Researcher: The target is a GDSL esterase/lipase from Triticeae.

Target sequence: MVQELIAEGAVDLIVPGVMPTGCFPVYLNMLDMPAHEYGARSGCIRQYNTFSWVHNAHLKRALEKLRPKYPNVRIIYGDYYTPVVQFMLQPEKFGFYKQLPRACCGAPGSVAKAAYNFNVTAKCGEPGATACADPTTHWSWDGIHLTEAAYGHIARGWLYGPFADQPIVQSS

Starting minibinder: MKLKVKLKFIGGNIAVVFVRDENDKIVEAYLLENPSKEEIKEIEENEGKASDEFIEKLKKYKKLELPKDKAVLEEL

Structure prediction before any mutation:
Amino acid sequence: MVQELIAEGAVDLIVPGVMPTGCFPVYLNMLDMPAHEYGARSGCIRQYNTFSWVHNAHLKRALEKLRPKYPNVRIIYGDYYTPVVQFMLQPEKFGFYKQLPRACCGAPGSVAKAAYNFNVTAKCGEPGATACADPTTHWSWDGIHLTEAAYGHIARGWLYGPFADQPIVQSS
Amino acid sequence: MKLKVKLKFIGGNIAVVFVRDENDKIVEAYLLENPSKEEIKEIEENEGKASDEFIEKLKKYKKLELPKDKAVLEEL
């Protein structure tokens, strides 16, 4: 809890939001939604992303209410949502493959959804699963977790912008 | 310009009412927590191009802050 950390002496806090789970290979593999529930450009499941976005909107409002109570503590919203949407829409900007969110480590699911490389019966680290040759070209590690490359892009966005409501690195 | 209304259920007895302009850009969003059958019916009867009077009635609901990132907004 943010207030408990402040009571323990924290003076800079980054409070992360949630990721757009509708973009994750695990859900894209496991769910069949009506066509209109997929983002026209991203292919993400709109309902799952809208739930995450509502959560993040509530979190941001809660942080706005806390800031006046702790004027000497810097409370920063860390955006996990926007960068993952950008990985889906502009993957080449980040060095990622253009086509679909493909898990680097996994196995093909059903024939119709093999491109996601997620299979609940052969998950990363299990027999039948293999890792891709270059994880830096994938934002999804295993269909559930991000790669180090993806986390790196997000972390730089928190440090220097634009994925925080104030950049962590500032000179005053 | 005539605004368009769409009700979207997102689980957990929570719904969002999206208000879009003629280009399908979201311009407002409202949160419905545990909406009544009557509230749902009223909104569903006004989905699509809605009167200015109905748009004004939506302001009784909690207004959600829209994402500032254009790509995120377009994908909701």

Modeller: Every structure and effect here comes from prediction, with no lab measurement.

Researcher: The first trial changes binder Leu64 and Leu66, both resting on target Trp53, to Ile. Which direction does predicted binding move?

Modeller: Downward, so the starting design remains the parent. Both isoleucines only graze Trp53. Branching near the backbone may spoil the fit, though neither mutation is tested alone.

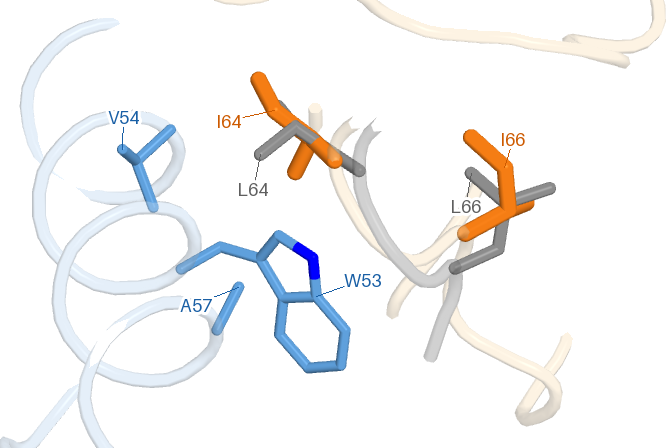
Leu64 and Leu66 to Ile by target Trp53, Val54 and Ala57, with old side chains gray, new ones orange and target residues blue. The close-ups each come from a single predicted structure, whose polar contacts are dashed; only those that persist from model to model count as bonds in the text.

Researcher: Binder Phe9 grazes target Gln47, while Glu75 hydrogen-bonds to target Ser42 and Arg46 and touches Leu89. How would Phe9 to Trp with Glu75 to Lys change engagement?

Modeller: Predicted engagement weakens sharply, with no reliable placement of the binder. I suspect the charge reversal, but this pair cannot separate the causes.

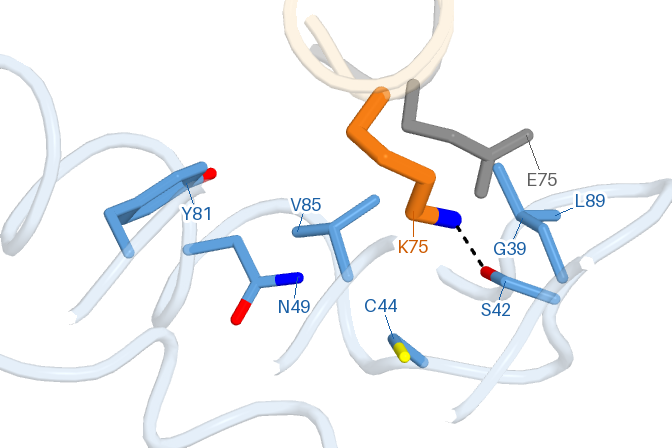
Glu75 to Lys near target Gly39, Ser42 and Leu89.

Researcher: Binder Gly11 brushes target Gln47 and Phe51, and Lys62 lies against the similarly charged target Arg61. True or false: Gly11 to Ser with Lys62 to Glu would boost affinity.

Modeller: True, predicted affinity rises, and this becomes the parent. Ser11 still makes only glancing contact, while Glu62 forms a salt bridge with Arg61 and a hydrogen bond with target His58. Replacing repulsion with attraction is a plausible reason, although Ser11 may contribute.

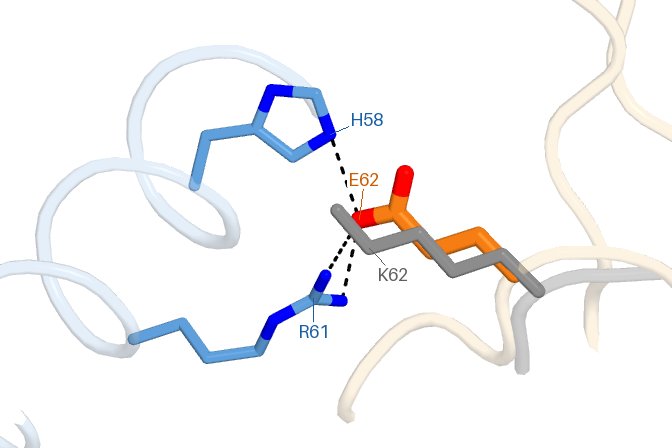
Lys62 to Glu beside target His58 and Arg61.

Researcher: Binder Arg20 has no lasting target contact. Tell me whether Arg20 to Lys affects binding.

Modeller: It seems to: modelled binding weakens, so the parent stays. Lys20 makes no lasting contact either. Binder Lys8 loses its salt bridge to target Glu37, but the contacts leave the cause unclear.

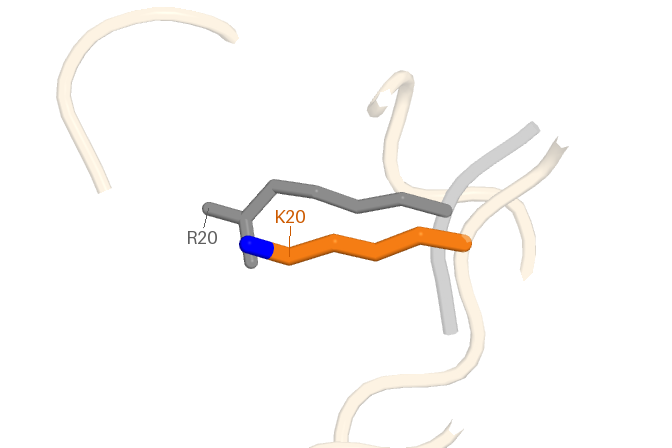
Arg20 to Lys, with no target residue close enough to draw.

Researcher: In the parent, binder Lys8 pairs with target Glu37 and touches Gln47. Rate Lys8 to Arg as positive, negative or null for affinity.

Modeller: Positive, by prediction, and it is carried forward. Arg8 lies against target Arg46 and Thr50 and hydrogen-bonds to Thr50. Its broad guanidinium group may offer enough packing and bonding to outweigh the neighbouring positive charge.

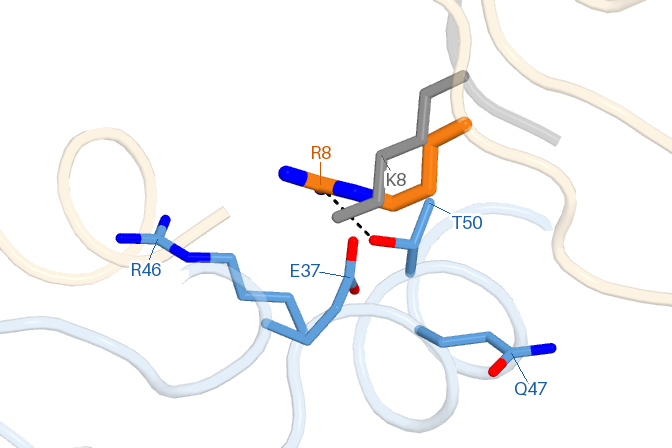
Lys8 to Arg among target Glu37, Arg46, Gln47 and Thr50.

Researcher: Binder Ala50 has no stable target contact, and Leu66 rests on target Trp53. Describe the expected consequence of Ala50 to Pro with Leu66 to Lys.

Modeller: None. The parent is unchanged. Neither new residue holds a target contact, so Leu66's touch on Trp53 appears dispensable, at least in this pairing.

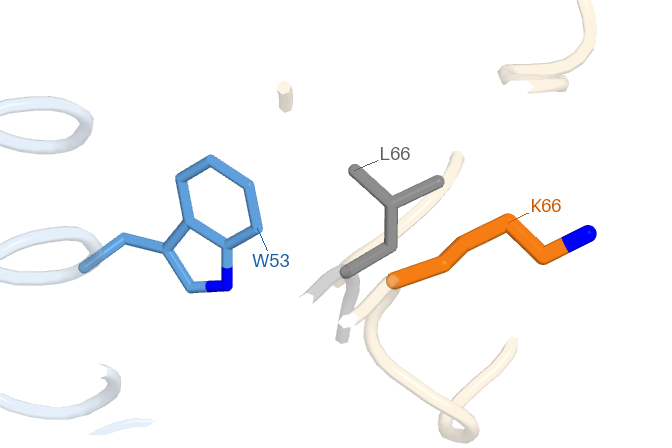
Leu66 to Lys near target Trp53.

Researcher: Binder Phe9 only skims target Gln47. Which way does binding go with Phe9 to Tyr?

Modeller: The prediction stays flat, and Phe9 remains. Tyrosine also just skims Gln47, so its hydroxyl apparently finds nothing useful to do.

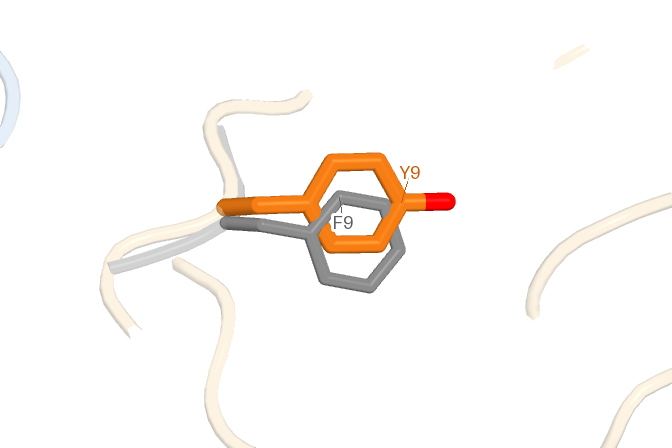
Phe9 to Tyr, with no target residue within drawing range.

Researcher: Binder Ala71 lightly touches target Arg41 and Leu89. What would Ala71 to Met do to engagement?

Modeller: Computed engagement is about the same, so Ala71 stays. Methionine does reach target Gln86, Leu89 and Gln90, but packing on this partly polar patch seems to add little.

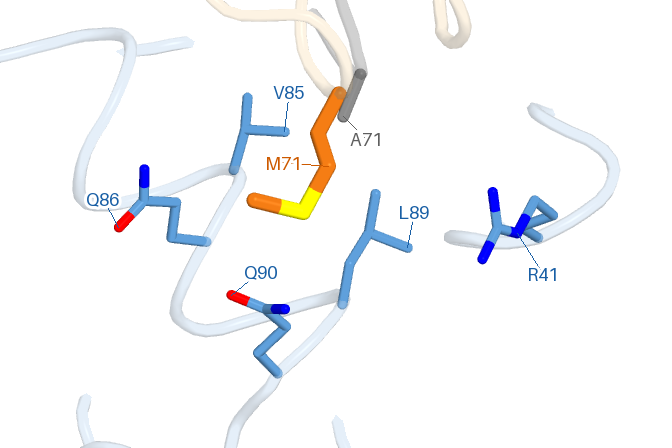
Ala71 to Met by target Gln86, Leu89 and Gln90.

Researcher: Binder Glu74 forms a salt bridge with target Arg41. True or false: Glu74 to Gln would raise affinity.

Modeller: False; predicted affinity stays level, and the parent stands. Gln74 hydrogen-bonds to Arg41, suggesting that a neutral polar partner serves about as well.

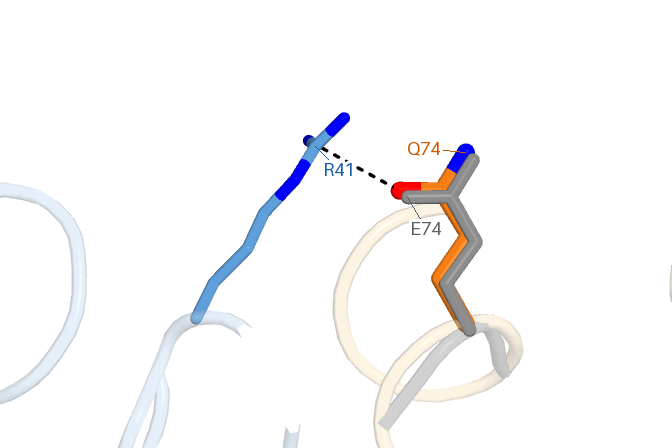
Glu74 to Gln beside target Arg41.

Researcher: Binder Pro67 sits against target Trp53. Does Pro67 to Met affect binding?

Modeller: It seems to: predicted binding improves, giving a new parent. Met67 touches both Trp53 and target Tyr81, and its long, flexible side chain probably fits better between these aromatics. Elsewhere, binder Arg8 gains a salt bridge to target Glu37, while binder Glu74 loses its own to Arg41.

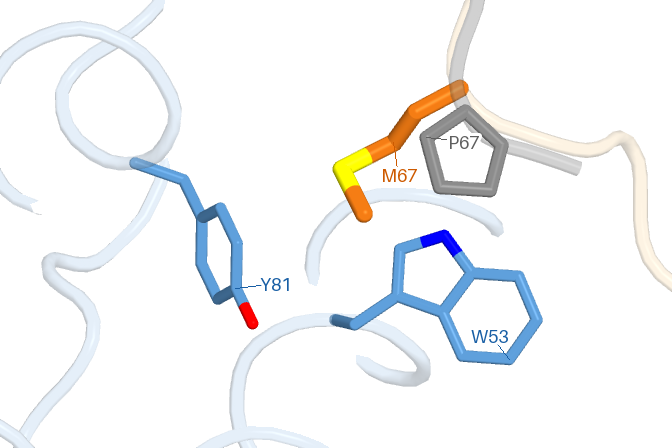
Pro67 to Met with target Trp53 and Tyr81.

Researcher: Binder Val16 contacts target Thr50, and Glu65 sits near the similarly charged target Glu64. Is Val16 to Ile with Glu65 to Tyr positive, negative or null?

Modeller: Negative in the prediction, so both are dropped. Tyr65 hydrogen-bonds to target Lys60 and Trp53, and Ile16 shifts to Trp53. However, binder Ile10 loses target Val54, and binder Phe18 loses Thr50. Disturbed strand packing may outweigh the new bonds, though neither mutation can be singled out.

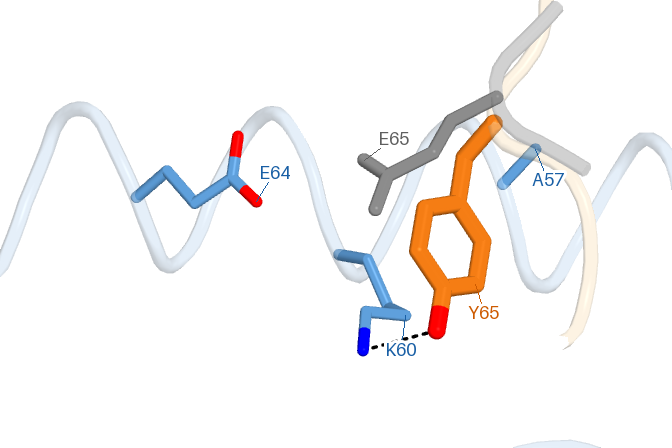
Glu65 to Tyr near target Ala57, Lys60 and Glu64.

Researcher: Binder Lys63 makes a backbone hydrogen bond to target Arg61, and Leu64 leans on target Trp53. What is expected from Lys63 to Gly with Leu64 to Lys?

Modeller: Decline. It is steep, with no trustworthy bound arrangement, and the parent stays. Glycine may loosen the loop, and lysine puts a charge at a hydrophobic contact; either could be responsible.

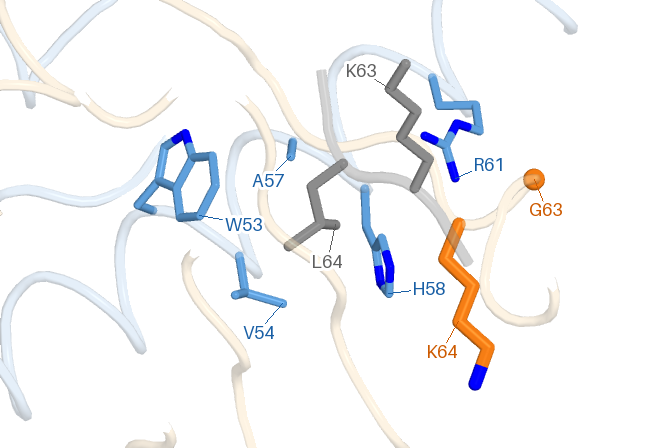
Lys63 to Gly and Leu64 to Lys, overlaid on the parent's pose near target Trp53, Ala57 and Arg61.

Researcher: Binder Arg8 pairs with target Glu37, hydrogen-bonds to Thr50 and lies along Arg46. Where does binding move with Arg8 to Met?

Modeller: Far downward in the model, so Arg8 stays. Methionine touches target Thr50 and Phe51 but makes neither polar bond. With lysine workable and arginine better, this site seems to want a long, positive hydrogen-bond donor.

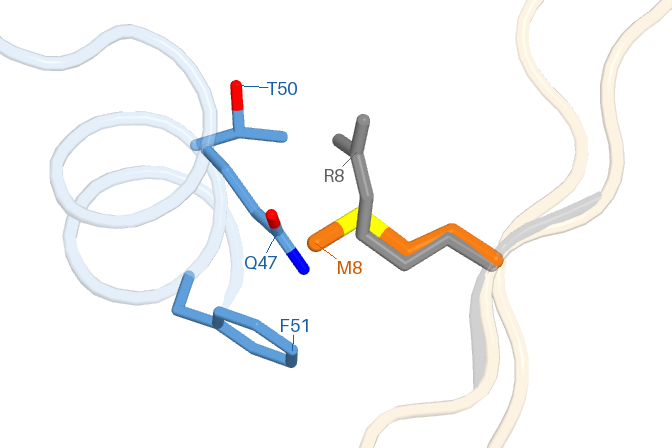
Arg8 to Met by target Gln47, Thr50 and Phe51, with the parent overlaid on the new pose.

Researcher: How would binder Leu64 to Asn, at the contact with target Trp53, change engagement?

Modeller: Predicted engagement weakens greatly, and Leu64 is kept. Asparagine still touches Trp53, but binder Lys63 and Arg8 lose their hydrogen bonds to target Arg61 and Thr50. Together with the Ile and Lys variants, this suggests that leucine's shape and hydrophobicity both help seat the loop.

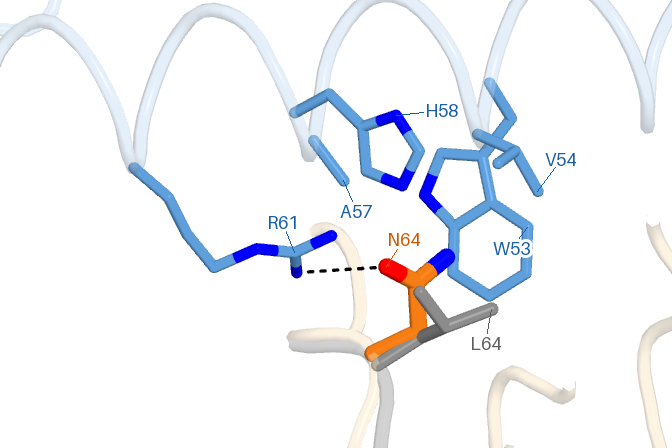
Leu64 to Asn near target Trp53, Val54 and Ala57.

Researcher: Binder Glu75 now hydrogen-bonds to the backbone of target Ala40, Arg41 and Ser42 and to the Ser42 side chain, and touches Gly39 and Leu89. True or false: Glu75 to Tyr would increase affinity.

Modeller: False; predicted affinity falls a long way, and the parent stands. Tyr75 bonds to Arg41 and touches Leu89, but the backbone bonds disappear. A bulky ring probably cannot replace a carboxylate nestled in that loop.

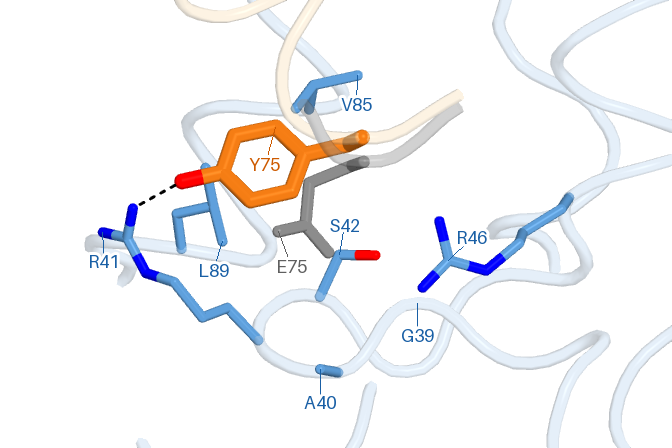
Glu75 to Tyr by target Ala40, Arg41, Ser42 and Leu89.

Researcher: Binder Gly12 has no persistent target contact. Tell me whether Gly12 to Glu matters for binding.

Modeller: It doesn't appear to in the prediction, so Gly12 remains. Glu12 finds no steady partner either, which probably explains the tolerance.

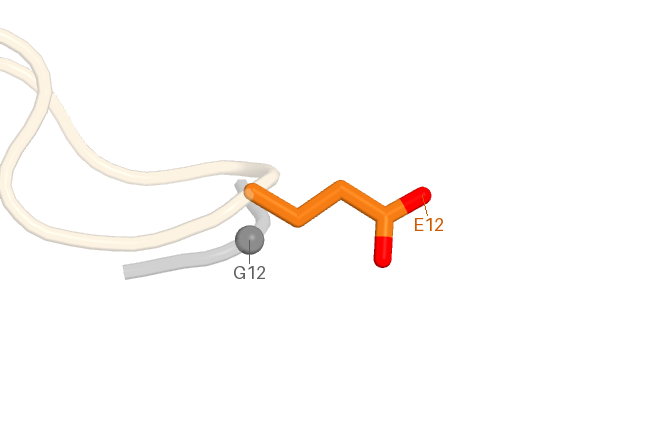
Gly12 to Glu, with no target residue near enough to show.

Researcher: Binder Glu75 holds the target loop from Gly39 to Ser42. How do you rate Glu75 to Lys on its own?

Modeller: Strongly negative by prediction, with no dependable docking, so Glu75 stays. Lysine cannot accept hydrogen bonds and brings positive charge near target Arg41 and Arg46. This mutation alone could account for the earlier loss alongside Phe9 to Trp.

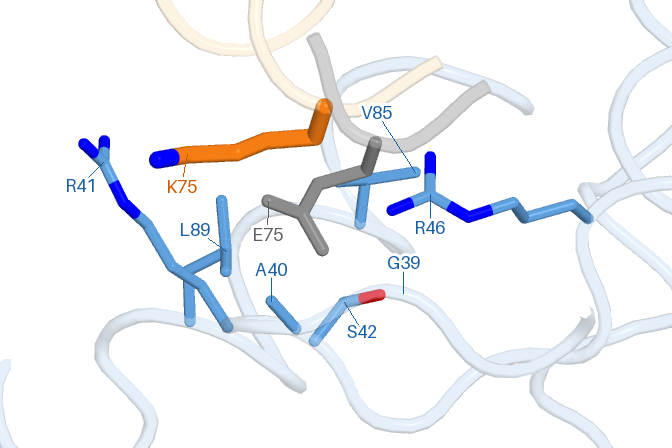
Glu75 to Lys near target Arg41, Ser42 and Arg46.

Researcher: Binder Phe18 lies against target Thr50 and Trp53. Give me a verdict on the predicted effect of Phe18 to Ile.

Modeller: None. Phe18 is retained, although Ile18 loses those contacts at little apparent cost. Other binder residues may cover this patch well enough.

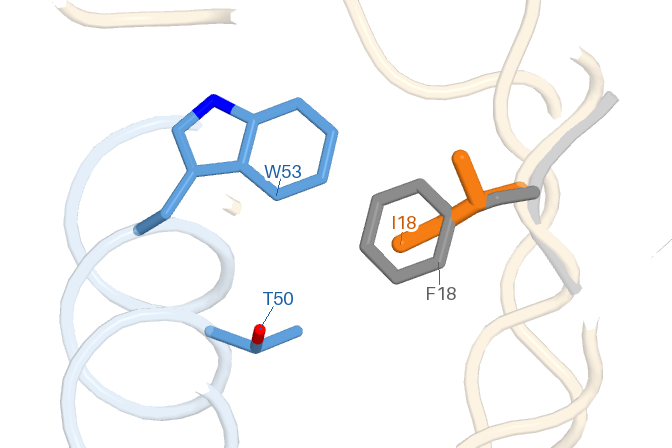
Phe18 to Ile near target Thr50 and Trp53.

Researcher: Which design is best overall?

Modeller: The one carrying Lys8 to Arg, Gly11 to Ser, Lys62 to Glu and Pro67 to Met. It has a confidently modelled interface and is predicted to bind far better than the start.

Final sequence: MKLKVKLRFISGNIAVVFVRDENDKIVEAYLLENPSKEEIKEIEENEGKASDEFIEKLKKYEKLELMKDKAVLEEL

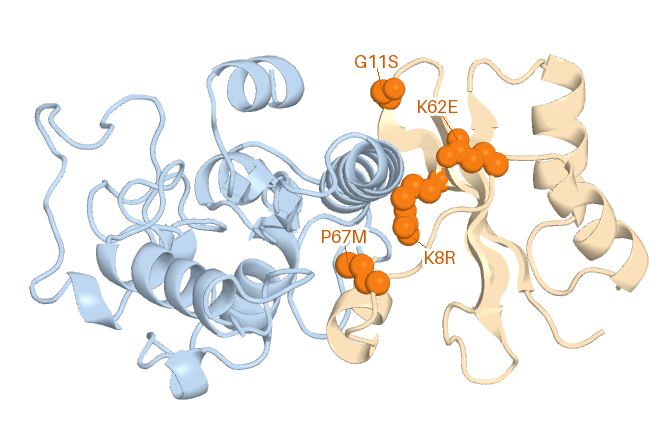
The whole final complex, with the target pale blue, the binder pale orange and side chains differing from the start as orange spheres.

Researcher: What does this target want from a binder?

Modeller: The predictions favor hydrophobic cover for target Trp53, especially leucine at binder position 64 and methionine at 67, which also reaches target Tyr81. Around that, they favor glutamate at 75 for the target's Ala40 to Ser42 loop and arginine at 8 for target Glu37 and Thr50. Glutamate at 62 seems to suit target His58 and Arg61, though it appears only together with Ser11.

They disfavor lysine or tyrosine at binder position 75, methionine at 8, polar residues at 64 and, for unclear reasons, lysine at 20. Positions 12, 18, 71 and 74 tolerate the substitutions tried, as does 9 with tyrosine, so gaining or losing a contact does not by itself move predicted binding.